Interviewer: The target is an oxidoreductase C-terminal domain-containing protein from Actinomycetes, possibly just one domain of it.

Target sequence: MPWFWSDQFDLKLQIAGLWTGHDYYVVRGVPERESFSVLYYRDDDLMAVASVNAPSDYMVVRKALTQESTIRAEDARDVSVSLRELIRPLPGNVRRRRRRP

Starting nanobody, numbered sequentially along the chain: EVQLVESGGGVVQPGGSLRLSCVASRIDFEASFIAWYRQTPGNQRDWLATIMPGGPNIYADSVKGRFTVSRDNAKNTVYLQMNSLRPEDTALYYCRDLLSSYWGQGTLVTVSS

Modelled complex:
Amino acid sequence: MPWFWSDQFDLKLQIAGLWTGHDYYVVRGVPERESFSVLYYRDDDLMAVASVNAPSDYMVVRKALTQESTIRAEDARDVSVSLRELIRPLPGNVRRRRRRP
Amino acid sequence: EVQLVESGGGVVQPGGSLRLSCVASRIDFEASFIAWYRQTPGNQRDWLATIMPGGPNIYADSVKGRFTVSRDNAKNTVYLQMNSLRPEDTALYYCRDLLSSYWGQGTLVTVSS
């Protein structure tokens, strides 16, 4: 998965997954504290996260994308619940589709 | 290397509007994370807004409702539309590519009577 750290100034960007082909997104976080994440979805499938100064969100979504798990968009819209508590397994007979190059 | 060039700064009266441009080159523009900042003398640069790939625009509370960011992928350009300008908006305005951490050179906005 693509991964990048900005080591200068006050914004650190971390990306997991590929957002290309998404049809909607969910924004979480506290912009006035310069800490937020964008979760990208296609057909209710979680595809990617881009996190700014939000390493916990990044790690949770990275785990979900790599371990046949997901975070449902309707749950992620409730920003009062941490993403870690929202991880759910994909159905046992369905595997995450291969990412496009 | 990434290059960012801001333009569109100038002198404007309070209550006026101004649109800044940030032309980016030598980057994958549609996948870029471009942010706007401003700086007054003696202070650190303040973050204003970020355009994320795929469309969300995230704003600092200080400018939400007055400033709008947009992009034109055909021109590799990010815009900052500034409305209802106030004297405290007087600053050097910079764009920044968050992946490369490169900055533009800045464009000066002066809001005065």

Designer: Every structure and binding outcome here is a computed prediction, with nothing measured in an experiment.

Interviewer: In the binder's CDR1, Phe33 lies against the target's Leu13, Ile15 and Ala50. Is the predicted interaction reinforced by F33D?

Designer: No, likely badly undermined, and no reliable pose emerges. A small carboxylate probably cannot cover that nonpolar patch and is costly to bury there.

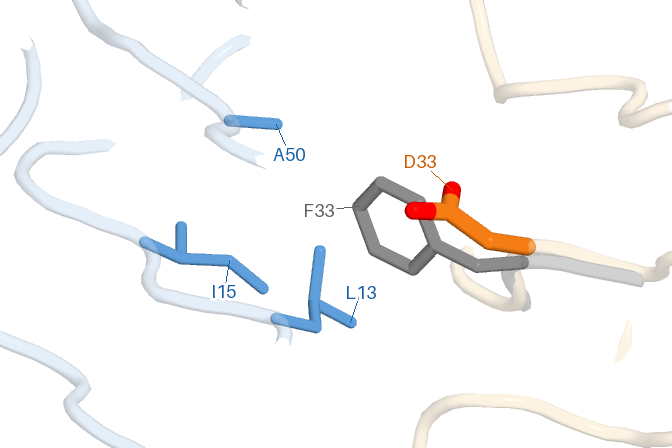
F33D on the parent's pose near the target's Leu13, Ile15 and Ala50, with the old side chain gray, the new one orange and target residues blue. Throughout, dashed lines are the polar contacts of just the one model drawn; only those that persist from model to model count as bonds in the text.

Interviewer: Ile58 in CDR2 contacts the target's Val27, Pro31 and Phe36, while Leu99 in CDR3 meets its Leu13. Is I58S+L99W predicted to bind more strongly?

Designer: No, it appears to bind far more weakly, with no dependable placement. Serine may give up nonpolar contact, or tryptophan may crowd its site; the pair cannot be separated.

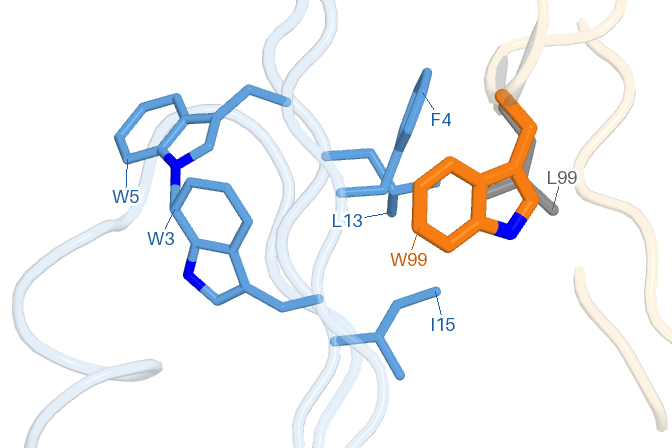
L99W on the parent's pose, with the target's Trp3, Phe4, Trp5, Leu13 and Ile15.

Interviewer: Gly55 in CDR2 only grazes the target's Tyr25. Is G55N a predicted help, a hindrance, or neither?

Designer: A hindrance. Asn55 finds no stable partner, the binder shifts, and its Pro53 loses a backbone hydrogen bond to the target's Tyr40. The loop may need glycine's freedom to turn.

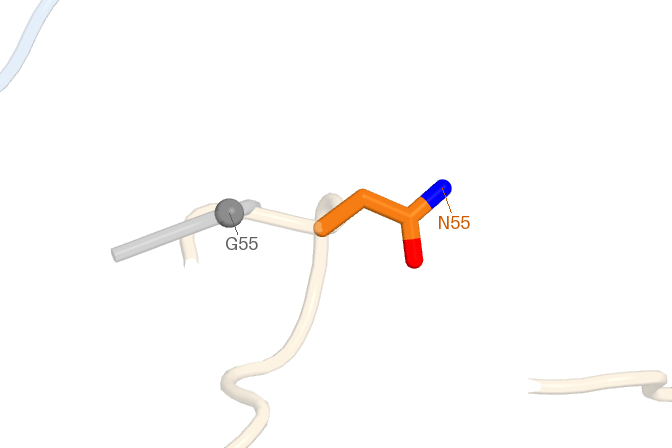
Close-up of G55N, with no target residue near enough to draw.

Interviewer: Next door, Pro56 rests on the target's Tyr25 and Val38. Characterise the predicted effect of P56M.

Designer: Unfavourable: modelled binding suffers, and the pose becomes uncertain. Methionine is also nonpolar, so proline's compact shape or its restraint on the backbone may be what counts.

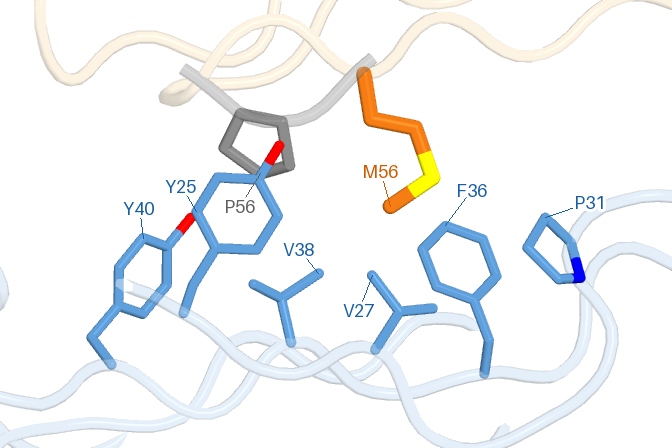
P56M with the target's Tyr25, Val27, Pro31, Phe36, Val38 and Tyr40.

Interviewer: In CDR1, Ala31 brushes the target's Trp19, and Phe33 covers its Leu13, Ile15 and Ala50. Is the interaction likely to be reinforced by A31F+F33Y?

Designer: Yes, likely reinforced, and this becomes the parent sequence. Phe31 lies against the target's Trp19 and Thr20, while Tyr33 keeps the old patch. The pose shifts, letting the binder's Tyr37 hydrogen-bond to the backbone of target Leu11 and its Arg96 form a salt bridge with target Asp10. The broader contact may explain the gain, but neither mutation can claim it alone.

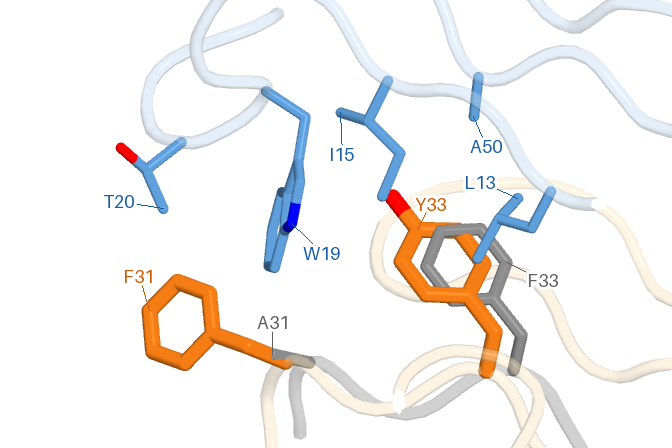
A31F+F33Y with the target's Leu13, Ile15, Trp19, Thr20 and Ala50.

Interviewer: Tyr33 now covers that patch, and Gly55 skims the target's Tyr25 and Tyr40. Is Y33F+G55N predicted to bind more strongly?

Designer: No, it appears to bind much more weakly, without a trustworthy pose. G55N was already unfavourable alone, so this cannot show that the tyrosine hydroxyl matters.

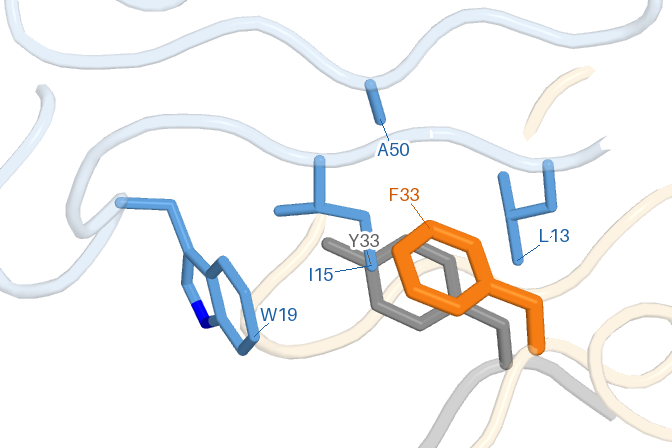
Y33F with the target's Leu13, Ile15, Trp19 and Ala50.

Interviewer: Ile58 sits against the target's Pro31 and Phe36. What is the predicted verdict on I58R: help, hindrance or neither?

Designer: A large hindrance. Arg58 still touches Phe36 and hydrogen-bonds to the backbone of target Gly29, but no longer meets Pro31. The binder's Trp47 also leaves Pro31, and its Tyr37 loses the bond to Leu11. A new polar link apparently cannot replace a compact nonpolar fit.

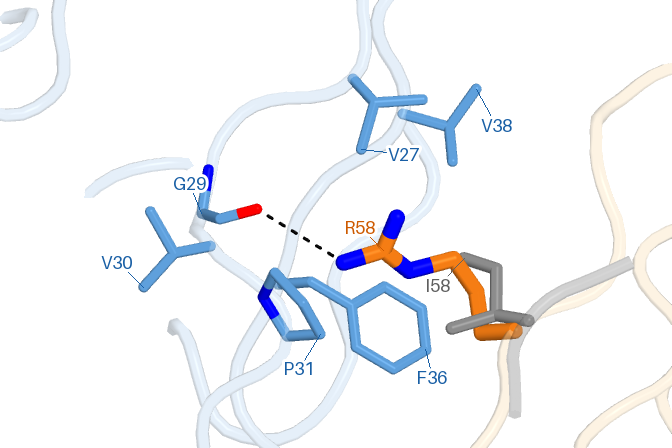
I58R with the target's Val27, Gly29, Val30, Pro31, Phe36 and Val38.

Interviewer: Pro53 in CDR2 touches the target's Trp19, and its backbone hydrogen-bonds to the target's Tyr40. How would you characterise P53A?

Designer: Favourable: predicted binding improves, and the parent sequence takes on Ala53. Both interactions survive, and the binder's Met52 now reaches the target's Ala50 and Val52. Removing the proline ring may let the loop settle closer.

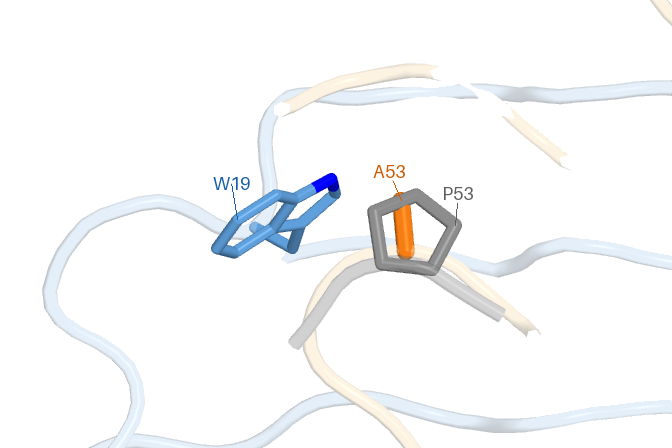
P53A beside the target's Trp19.

Interviewer: Back to Tyr33, over the target's Leu13, Ile15 and Ala50. Is the interaction likely to be reinforced by Y33S?

Designer: No, likely undermined. Ser33 only just reaches Leu13. The binder's Tyr37 switches its hydrogen bond from target Leu11 to Glu34, amid other rearrangements. As with aspartate, a short polar side chain seems a poor substitute for an aromatic ring.

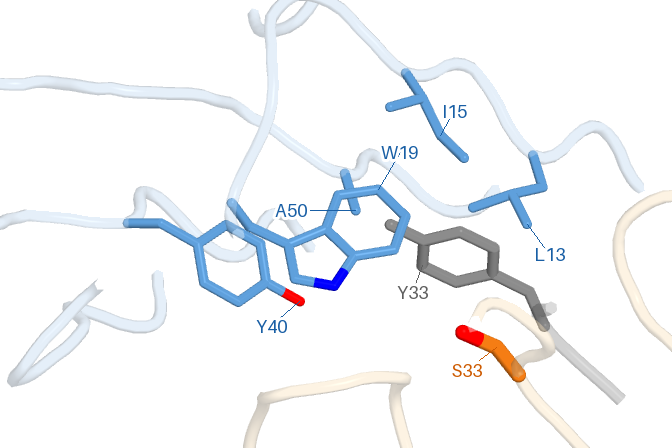
Y33S with the target's Leu13, Ile15, Trp19, Tyr40 and Ala50.

Interviewer: Leu98 in CDR3 nestles against the target's Leu11 and Leu13. Is the L98I variant predicted to bind more strongly?

Designer: No, it appears to bind far more weakly. Ile98 touches the same leucines, so the contacts don't explain it. Branching next to the backbone might suit this loop poorly.

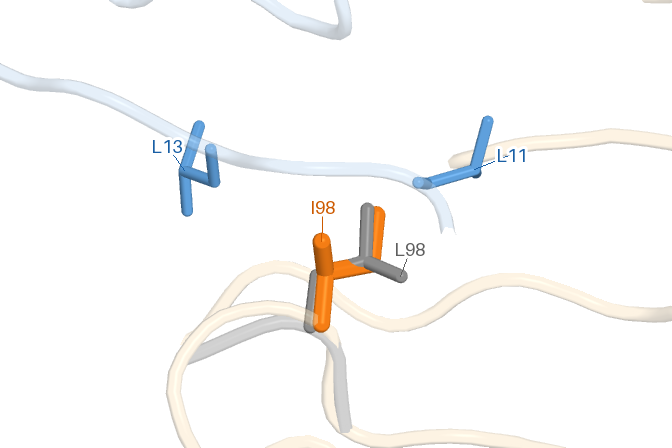
L98I with the target's Leu11 and Leu13.

Interviewer: For that same leucine, is L98V expected to help, hinder or do neither?

Designer: To hinder, greatly. Val98 also reaches both target leucines, though the binder's Tyr37 loses its bond to the Leu11 backbone. Valine branches where isoleucine does, which supports the idea that shape matters beyond hydrophobicity.

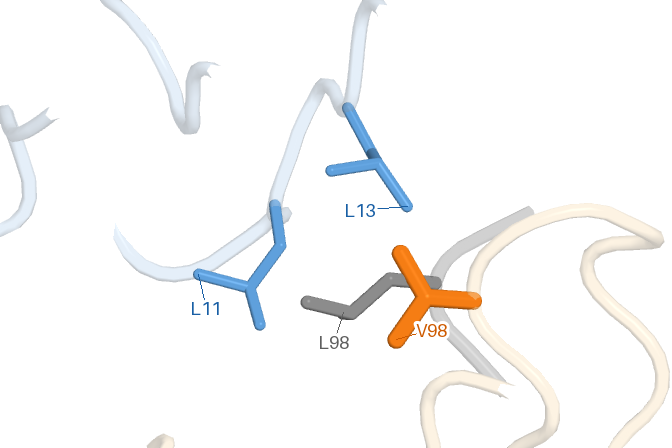
L98V with the target's Leu11 and Leu13.

Interviewer: In CDR2, Pro56 now contacts the target's Tyr25, Val27 and Val38, and Tyr59 grazes its Pro31. Characterise the effect of P56D+Y59S.

Designer: Very unfavourable: predicted binding suffers heavily. The pose moves, Asp56 retains only Tyr25, and Ser59 has no lasting contact. The binder's Tyr33 gains a hydrogen bond to target Tyr40, but its Tyr37 and Trp47 leave target Leu11. I suspect the lost proline, given P56M, although both residues change together.

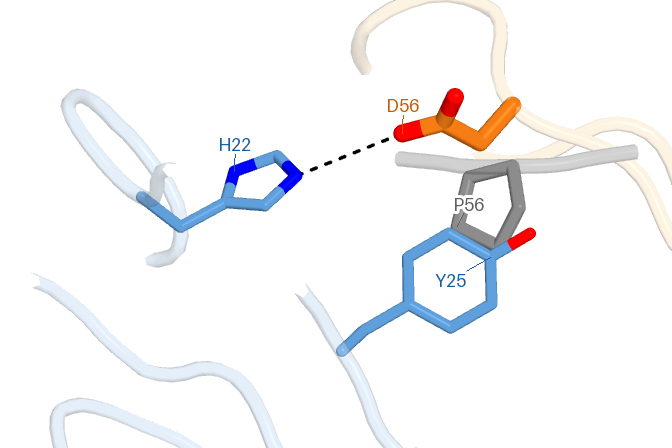
P56D with the target's His22 and Tyr25, the old binder laid onto the new pose.

Interviewer: Asn57 in CDR2 has no consistent contact with the target. Is the interaction likely to be reinforced by N57K?

Designer: Yes, likely reinforced, so Lys57 joins the parent sequence. It only brushes the target's Tyr25. Elsewhere, the binder's Thr50 meets target Phe36, its Tyr37 moves from target Leu11 to hydrogen-bond with Glu34, and its Gln44 and Trp47 leave target Phe9 and Leu11, respectively. The benefit may be indirect, but the contacts don't settle it: Tyr37 makes the same switch in Y33S.

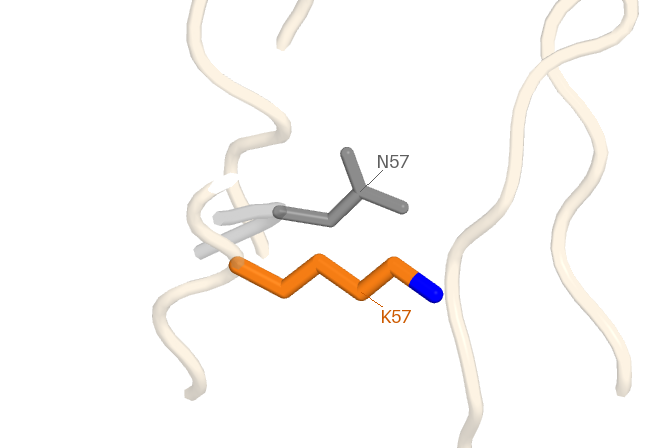
Close-up of N57K, with no target residue within drawing range.

Interviewer: Here Pro56 fits against the target's Tyr25, Val38 and Tyr40. Is P56Y predicted to bind more strongly?

Designer: No, it appears to bind far more weakly. Tyr56 keeps both target tyrosines but misses Val38. The binder's Thr50 and Met52 lose target Phe36 and Ala50, respectively, and the hydrogen bond to Glu34 goes. Again, proline's compact, rigid ring seems hard to replace.

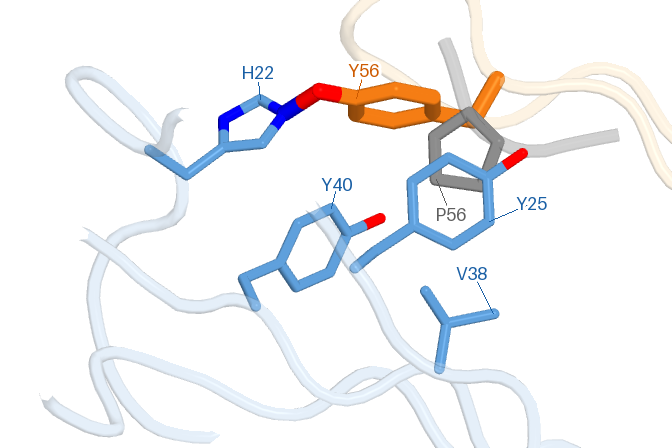
P56Y with the target's His22, Tyr25, Val38 and Tyr40.

Interviewer: The backbone of Gly54 in CDR2 hydrogen-bonds to the target's His22. Your predicted verdict on G54R?

Designer: A major hindrance. Arg54 leans on the target's Trp19, and its backbone bonds to Tyr40 instead of His22. The binder's Ala53 loses its own bond to Tyr40, and its Met52 leaves target Ala50. Adding a side chain probably distorts this tight turn.

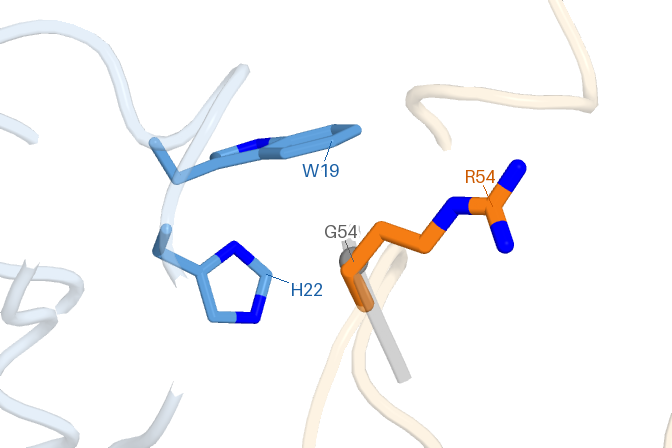
G54R with the target's Trp19 and His22.

Interviewer: And how would you characterise G54L, at the same glycine beside the target's His22?

Designer: Strongly unfavourable: modelled binding suffers, and no convincing pose remains. With charged and nonpolar replacements both faring poorly, the requirement is probably glycine's small size or backbone flexibility.

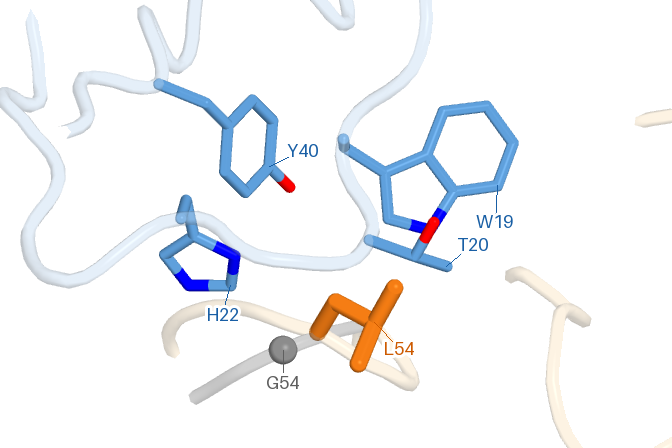
G54L with the target's Trp19, Thr20, His22 and Tyr40.

Interviewer: Tyr59 makes only glancing contact with the target's Pro31. Is the interaction likely to be reinforced by Y59G?

Designer: No, likely left about as is, and the parent sequence stays. Gly59 still grazes Pro31, and the binder's Glu30 picks up target Trp19. The ring seems to contribute little, which adds to the suspicion that P56D drives the loss in P56D+Y59S.

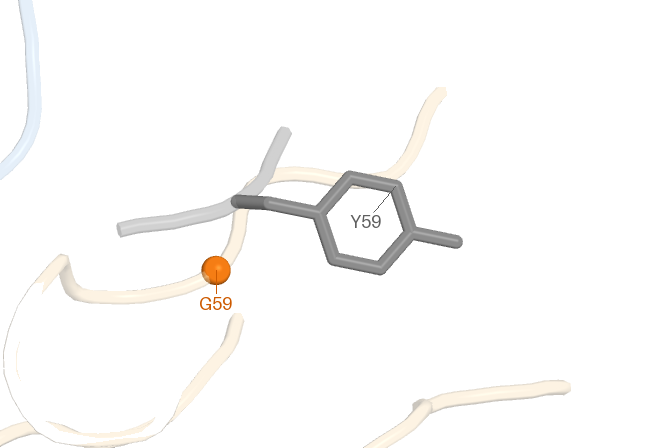
Close-up of Y59G, with no target residue close enough to show.

Interviewer: Ala35 in CDR1 brushes the target's Glu34, and Leu98 rests on its Leu13. Is A35N+L98S predicted to bind more strongly?

Designer: No, it appears to bind much more weakly. Asn35 hydrogen-bonds to Glu34, but Ser98 only skims the target's Asp10, Lys12 and Leu13. The pose shifts, pulling the binder's Tyr33 off target Ile15 and Ala50, and its Phe31 off Thr20. New polar bonds seem not to repay the lost packing, though neither mutation is isolated.

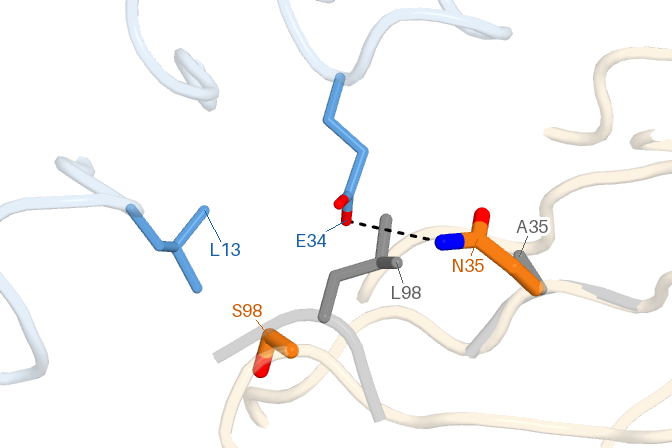
A35N+L98S with the target's Leu13 and Glu34, the old binder laid onto the new pose.

Interviewer: Phe31 lies against the target's Trp19 and Thr20. Is F31D a predicted help, a hindrance, or neither?

Designer: Neither, really, so the parent sequence keeps Phe31. Asp31 hydrogen-bonds to Trp19, perhaps making up for the lost packing. This site apparently accepts either kind of interaction.

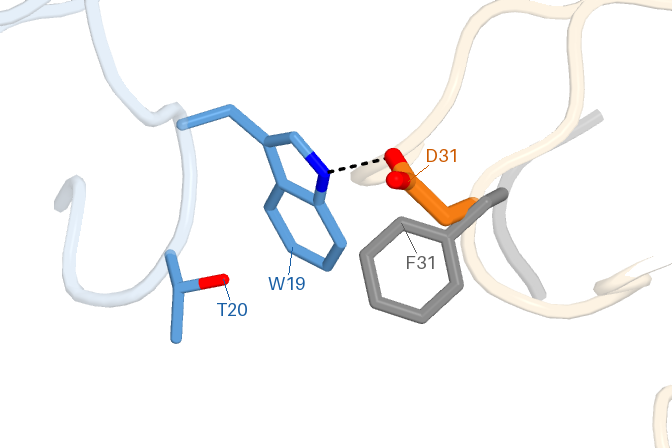
F31D with the target's Trp19 and Thr20.

Interviewer: Which design comes out best overall?

Designer: The one carrying A31F+F33Y+P53A+N57K. It is predicted to bind far better than the starting nanobody, with a confidently modelled interface.

Final sequence: EVQLVESGGGVVQPGGSLRLSCVASRIDFEFSYIAWYRQTPGNQRDWLATIMAGGPKIYADSVKGRFTVSRDNAKNTVYLQMNSLRPEDTALYYCRDLLSSYWGQGTLVTVSS

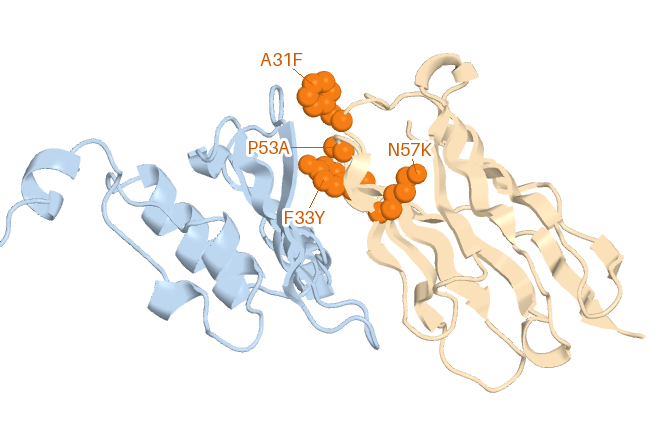
The whole final complex, with the target pale blue, the binder pale orange and side chains that differ from the start as orange spheres.

Interviewer: What does this target want from a binder?

Designer: The predictions favour close nonpolar coverage of its strands. That means an aromatic ring at binder position 33 over the target's Leu13, Ile15 and Ala50, and leucine specifically at 98, joining Leu99 against Leu13. The binder's Trp47, Thr50, Met52 and Ile58 gather around the target's Phe36.

In CDR2 they favour alanine at 53, glycines at 54 and 55, and proline at 56 against the target's Tyr25, Val38 and Tyr40, preserving the backbone hydrogen bonds to its Tyr40 and His22. Lysine at 57 is preferred to asparagine for unclear reasons. The binder's Tyr37 and Arg96 add polar links to the target's Glu34 and Asp10, though neither is varied here. Positions 31 and 59 look tolerant.

The predictions argue against short polar residues at 33, arginine at 58, isoleucine or valine at 98, and replacing the glycines or proline at 54 to 56. A new hydrogen bond is not expected to rescue a design that loses its central packing.